# Fitting a nanobody to a bacterial DUF433 domain-containing protein

The site on this bacterial DUF433 domain-containing protein mixes nonpolar side chains with charged ones across strands, loops and helices. A binder must cover the greasy surface while compensating any polar groups that it takes out of water.

Target sequence: MTIVESTQEVPLTVTPDGTIRITGSRVSLDSVIYHYRHGATAEEIALRFPGLRLADIHSCISYCLNHQEEVDDYLANRERSAAALRERISTDPLQQQGVNEMRERIKARQADCGEMP

Starting nanobody: EVQLVESGGGLVKPGGSLRLSCAASGFTFSRRLLFWFRQAPGKEREFVSAIAFFGLTNYADSVKGRFTISRDNAKNSLYLQMNSLRAEDTAVYYCVTNPISGEPDAGYWGQGTLVTVSS

The two are predicted to dock like this:
């Protein structure tokens, strides 16, 4: 007995950094769901991300509607990870010192003998 | 406390097979993205495979078709079936949840299990 297709590949790929992207693209699930939750139709999302197929956008939305708790947990974990990374970068004095030194050297060259801060 | 404990590594000849296991505790296993990474001597950590909730999987091109990731939510266990092993697969293999690039404290990594593929 055959009913409607019992399996269908979701057009989503988990990347090594823990991002879920639409397969074959660089567009994150995060971006698609953000626009959908803020009122965009799948067609409006397709206009915003022209490399995505409309069918894949609909598949992603359907996946998220069927797995809302898991998607919400995923998005929350992504936000926590991004915040933690920004905090480490902002508190690493060696990284900040190197960037500031480069900027000051560029300004000094433009002024020829300019004072270094 | 989150714990990830890998097992199943060992010495195997080229063309052979191994199955790695990872026992997990201290978190809601069924809701987590789970990963295998590996690190060969003198090299950086390399992505091997990922499995998301509901069976979404991904593989590095170098292992696709030879390795199979799976999970058993009832046993809180992650697996990696490795077939057709090659010398280049020699590495310490790590079980990982929520990997954050370059930030071990923000992700949870096991201690690793050594796989050696040698004639």

Residues are numbered sequentially along each chain, not by an antibody scheme. All structures and changes in binding described here were computed rather than measured. Each mutant was built on the running best, initially the starting nanobody, and compared with it.

## F53K/N98H

This pair was predicted to be severely damaging. Binder Phe53, in CDR2, had rested against target Ile20, Tyr63, Glu70 and Tyr74, while binder Asn98 only grazed target Asn77. The mutant could not be placed reliably. Burying a charge among mostly nonpolar neighbors was a plausible cause, although His98 may have contributed.

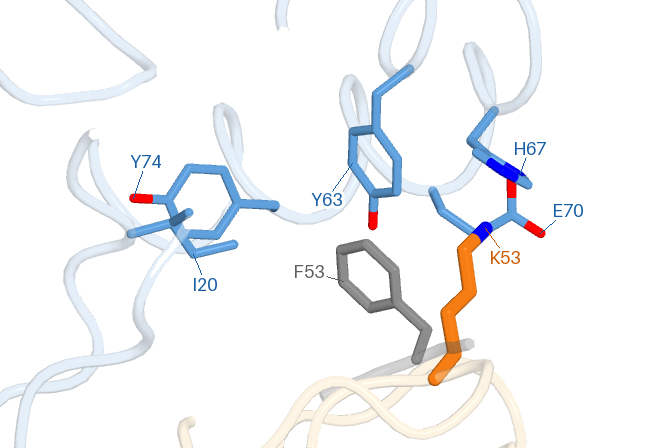
F53K laid onto the earlier pose, with the old side chain gray, the new one orange, and target residues including Ile20, Tyr63 and Tyr74 blue. Dashes in these pictures mark polar contacts in a single prediction; the text goes by what most predictions agree on, which may be fewer bonds.

## F35W/F53W

The double tryptophan mutant scored far below the running best. Binder Phe35 had lain against target Val14 and Pro16, so both substitutions enlarged rings already in contact. No dependable complex emerged, perhaps because at least one indole lacked room.

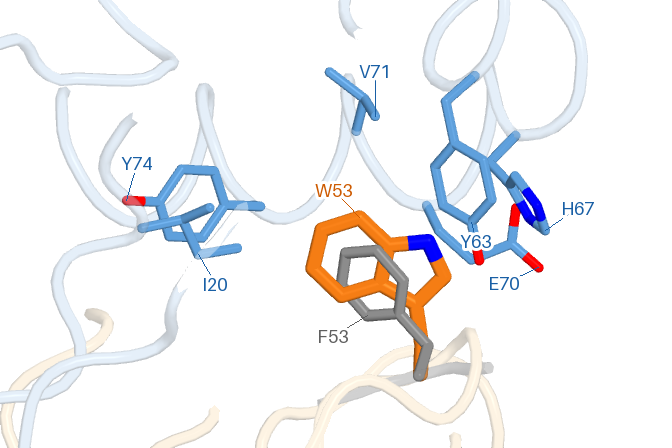
F53W among target Ile20, Tyr63, Val71 and Tyr74.

## A50F/F53M

These substitutions were predicted to weaken binding greatly. The methyl group of binder Ala50 had touched target Val14, where a phenyl ring might clash, and methionine would lack the flat face of binder Phe53. With the mutant's placement uncertain, both explanations remained inferences.

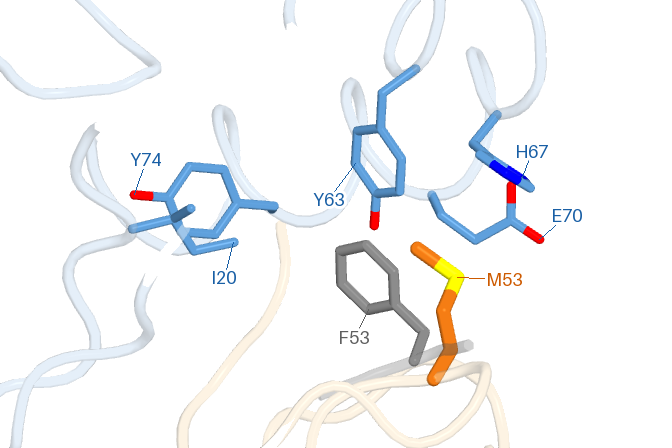
F53M superimposed on the earlier pose, near target Ile20, Tyr63 and Tyr74.

## F54S/D105E

A large loss of binding was predicted. Binder Phe54 had leaned on target His67, whereas binder Asp105 had no steady partner. The mutant gave no trustworthy geometry, and the effects of the two substitutions could not be separated.

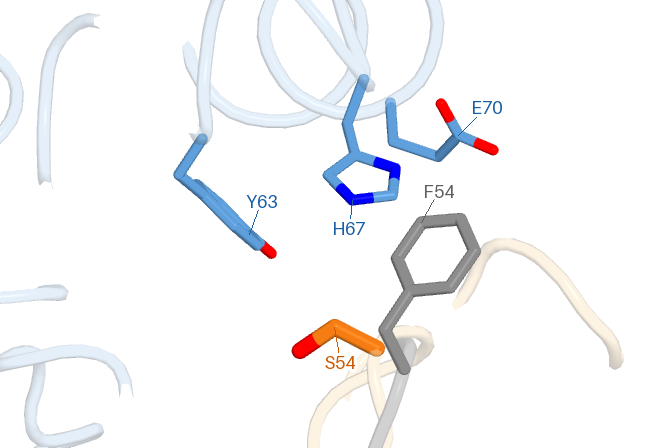
F54S laid onto the earlier pose, beside target Tyr63, His67 and Glu70.

## N98D/G102M

This CDR3 pair was predicted to be advantageous and became the running best. Binder Asp98 settled against target Asn77, which asparagine had only brushed, and binder Ile100 gained contact with target Asp17. Like the glycine before it, binder Met102 found no lasting partner, so any contribution from it was probably indirect.

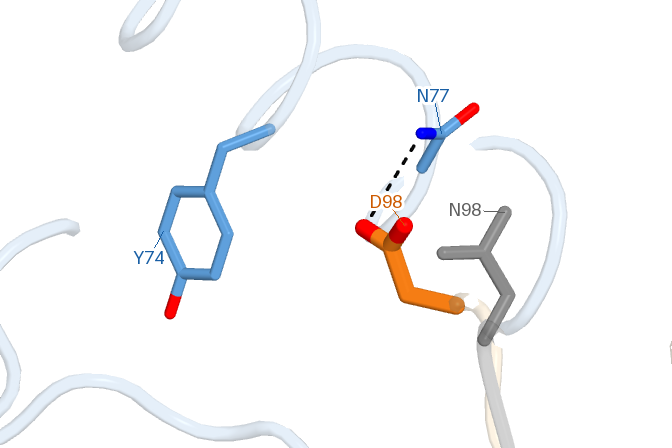
N98D beside target Tyr74 and Asn77.

## S101P/E103Y

The mutant scored above the running best and replaced it. Neither original residue had steadily touched the target. Now binder Pro101 met target Asp17, and binder Tyr103 lay against target Leu85, Arg88, Ile89 and Asp92, hydrogen-bonding to the last. Binder Asp105 also gained a salt bridge to target Arg88. Tyrosine plausibly suited this patch by offering a ring for the nonpolar surface and a hydroxyl for the carboxylate, while proline may have stiffened the loop.

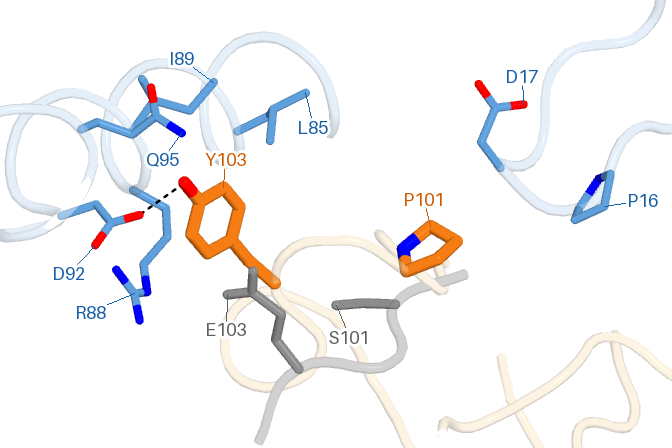
S101P/E103Y with target Asp17, Leu85, Arg88, Ile89 and Asp92.

## R31G/I100N

Binding was predicted to weaken. Binder Arg31 had lain along target Glu69, Glu70 and Asp73, forming a salt bridge with Asp73, but glycine hardly reached this acidic patch. Binder Asn100 only skimmed target Leu85, which isoleucine had covered, and the hydrogen bond from binder Tyr103 disappeared. Both lost charge pairing and looser packing may have mattered.

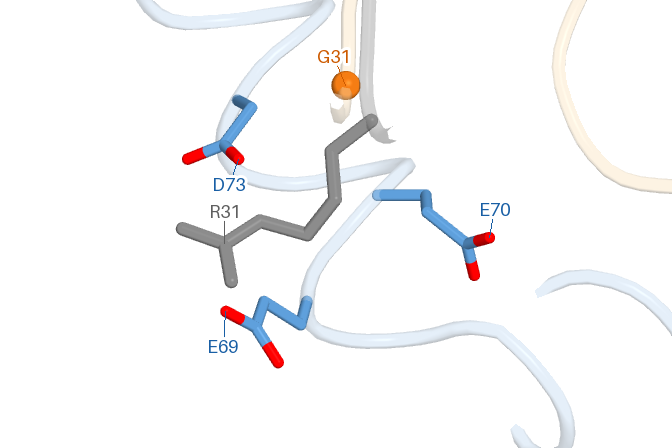
R31G opposite target Glu69, Glu70 and Asp73.

## F54R/N58G

This combination was predicted to be highly damaging. Binder Phe54 had contacted target Tyr63 and His67; arginine hydrogen-bonded to His67 and paired with target Glu70. Glycine, however, removed the hydrogen bond from binder Asn58 to the backbone of target Val14. Although binder Thr57 gained a backbone bond there, contacts were lost in CDR1 and CDR3. The new polar interactions apparently could not compensate.

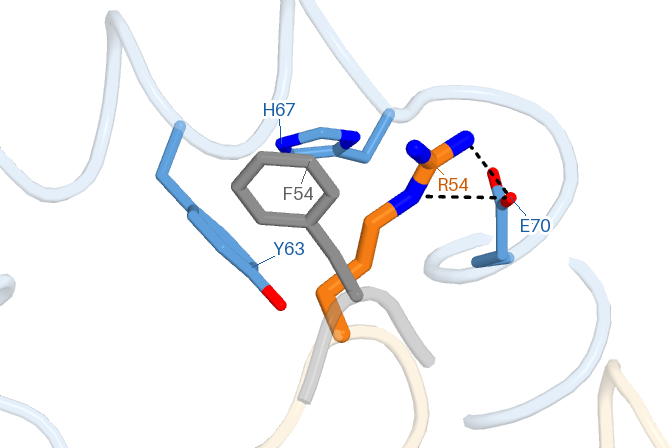
F54R near target Tyr63, His67 and Glu70.

## R32K/Y103V

The mutant fell far below the running best. Of the tyrosine's partners, binder Val103 kept only target Arg88, and binder Asp105 lost its salt bridge. Binder Lys32 gave up the arginine's contact with target Asn77 while remaining near the like charge of target Arg80. Both replacements may have been too short.

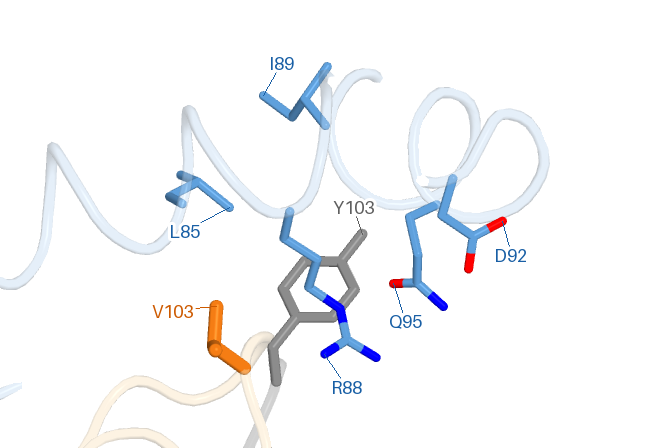
Y103V facing target Leu85, Arg88, Ile89 and Asp92.

## L33W/L56V

Predicted binding dropped sharply. Binder Leu33 had fitted against target Gly18, Ile20 and Tyr74, and binder Leu56 against target Leu12 and Val14. Tryptophan may have crowded the first site and valine underfilled the second, but no reliable complex was available to check this.

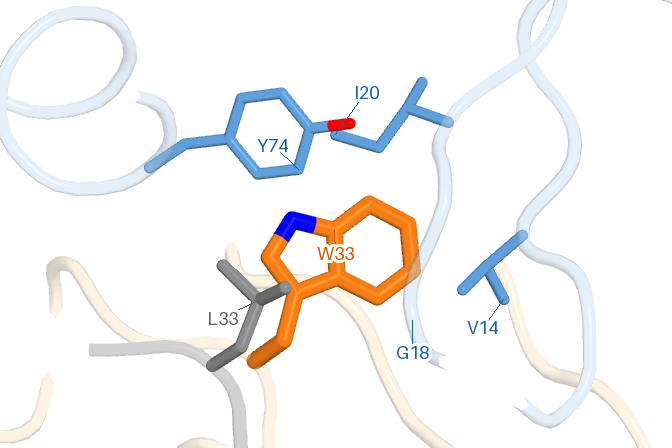
L33W among target Val14, Gly18, Ile20 and Tyr74.

## Y103K/A106E

These substitutions were predicted to be strongly damaging. Binder Lys103 lost most of the tyrosine's contacts and put a positive charge beside target Arg88, probably incurring repulsion. Binder Ala106 had touched that arginine, yet its glutamate replacement formed no salt bridge and merely grazed target Ala84.

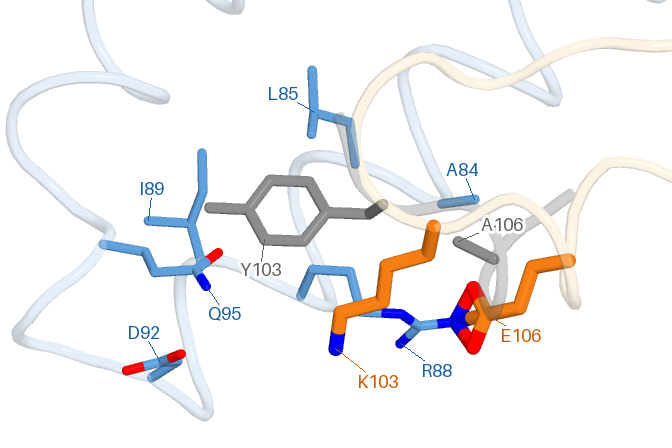
Y103K/A106E with target Ala84, Leu85, Arg88 and Asp92.

## F54S/D98N

This pair was predicted to strengthen binding and was carried forward. Binder Ser54 kept the phenylalanine's contacts with target Tyr63 and His67 and added a hydrogen bond to Tyr63. That bond may have helped offset several lost contacts, including the hydrogen bond from binder Asp98 to target Ser81. F54S had fared badly alongside D105E in the starting nanobody, a reminder that a double mutant cannot settle the worth of either substitution.

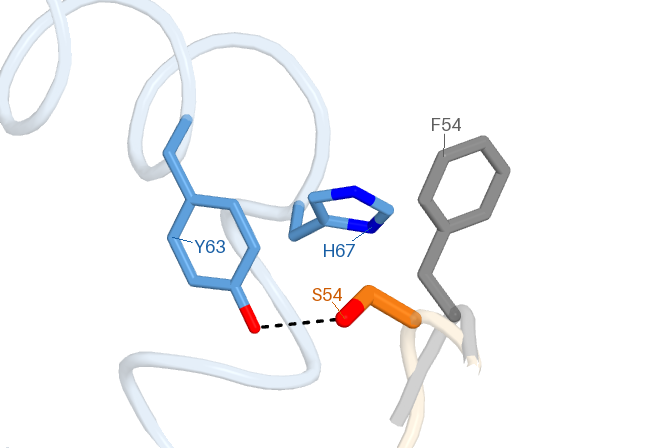
F54S beside target Tyr63 and His67.

## N98D/P99L

The mutant scored far below the new running best. Binder Pro99 had sat against target Asp17 and Gly18, while binder Asn98 made only glancing contacts. No convincing placement was found after the change. Because aspartate had been accommodated earlier, suspicion fell on losing proline's backbone constraint.

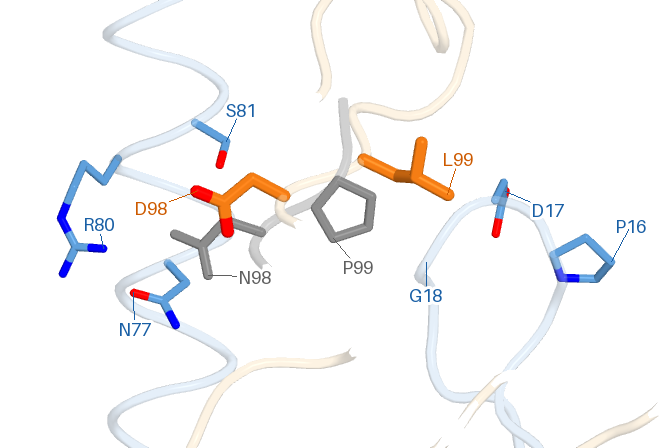
N98D/P99L near target Asp17, Gly18, Asn77 and Ser81.

## S30R/D105E

The predicted effect was damaging. Binder Arg30 formed salt bridges with target Glu69 and Glu70, where serine had scarcely reached, and binder Glu105 preserved the bridge to target Arg88. However, packing against that arginine was lost, as was the contact of binder Ile100 with target Leu85. Extra salt bridges seemingly did not repay these losses.

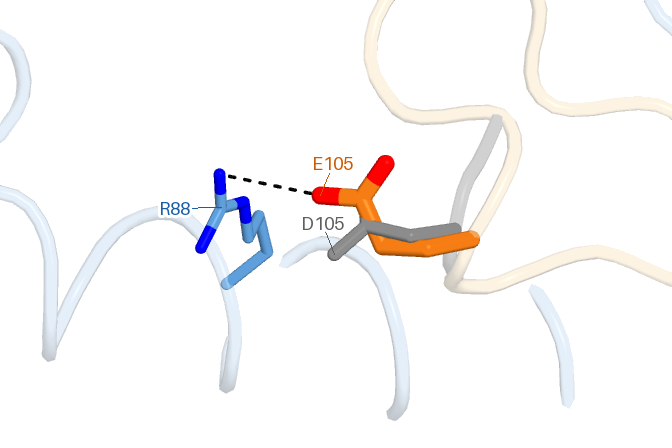
D105E next to target Arg88.

## S54M/N58S

This mutant was predicted to bind more weakly. Binder Met54 retained contact with target His67 but lost the serine's hydrogen bond to target Tyr63. Binder Ser58, like asparagine, bonded to the backbone of target Val14. With both gains and losses elsewhere, the contacts gave no clear explanation.

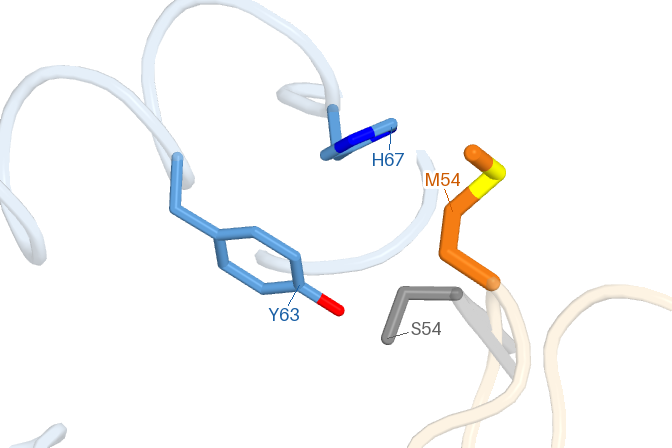
S54M beside target Tyr63 and His67.

## R31G/P99L

Together these were predicted to weaken binding severely. Binder Gly31 gave up the arginine's packing along the acidic patch and its salt bridge, here to target Glu69. Binder Leu99 kept the proline's contact with target Asp17 but not Gly18. Each substitution had appeared in another unfavorable pair, although neither was tested alone.

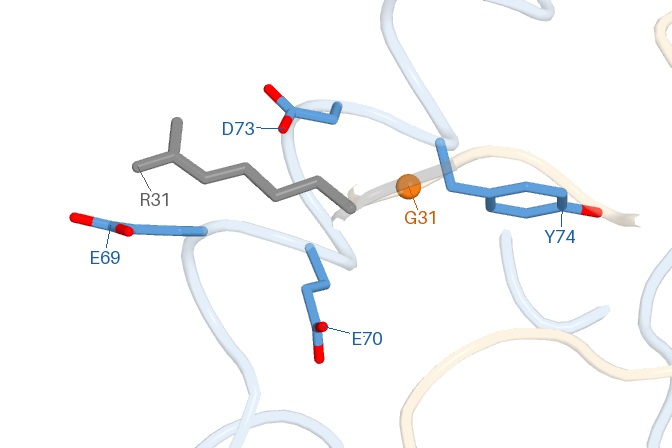
R31G opposite target Glu69, Glu70, Asp73 and Tyr74.

## F54S/S101P/G102M/E103Y and what the target favors

The best design overall carried these four substitutions, with position 98 restored to asparagine. It scored far above the start, and its interface was predicted with confidence.

Final nanobody: EVQLVESGGGLVKPGGSLRLSCAASGFTFSRRLLFWFRQAPGKEREFVSAIAFSGLTNYADSVKGRFTISRDNAKNSLYLQMNSLRAEDTAVYYCVTNPIPMYPDAGYWGQGTLVTVSS

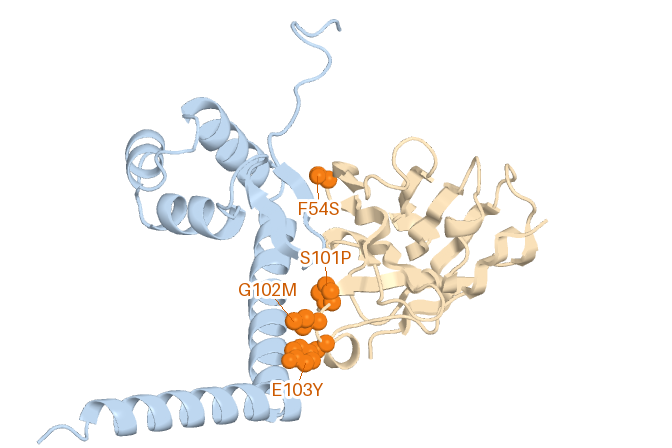
The final complex, with the target pale blue, the binder pale orange, and side chains that differ from the start as orange spheres.

The predictions favor a closely fitted nonpolar center, with binder Leu33 and Phe53 around target Ile20 and the nearby tyrosines, and binder Phe35, Phe37, Phe47, Ala50 and Leu56 over target Leu12, Val14 and Pro16. Around this they favor matched polar groups on the binder: Arg31 at the acidic helix, a small hydroxyl side chain at 54 for target Tyr63, and Asn58 for the backbone of target Val14. In CDR3, they favor prolines at 99 and 101 beside target Asp17, nonpolar Ile100 on target Leu85, Tyr103 spanning target Leu85 to Asp92, and Asp105 paired with target Arg88.

Since substitutions came in pairs, the cautions are provisional. The predictions argue against enlarging the central residues, replacing binder Phe53 or Pro99, cutting binder Arg31 or Asn58 back to glycine, or putting a short or positive side chain at 103. Added salt bridges did not guarantee better predicted binding when other contacts were lost.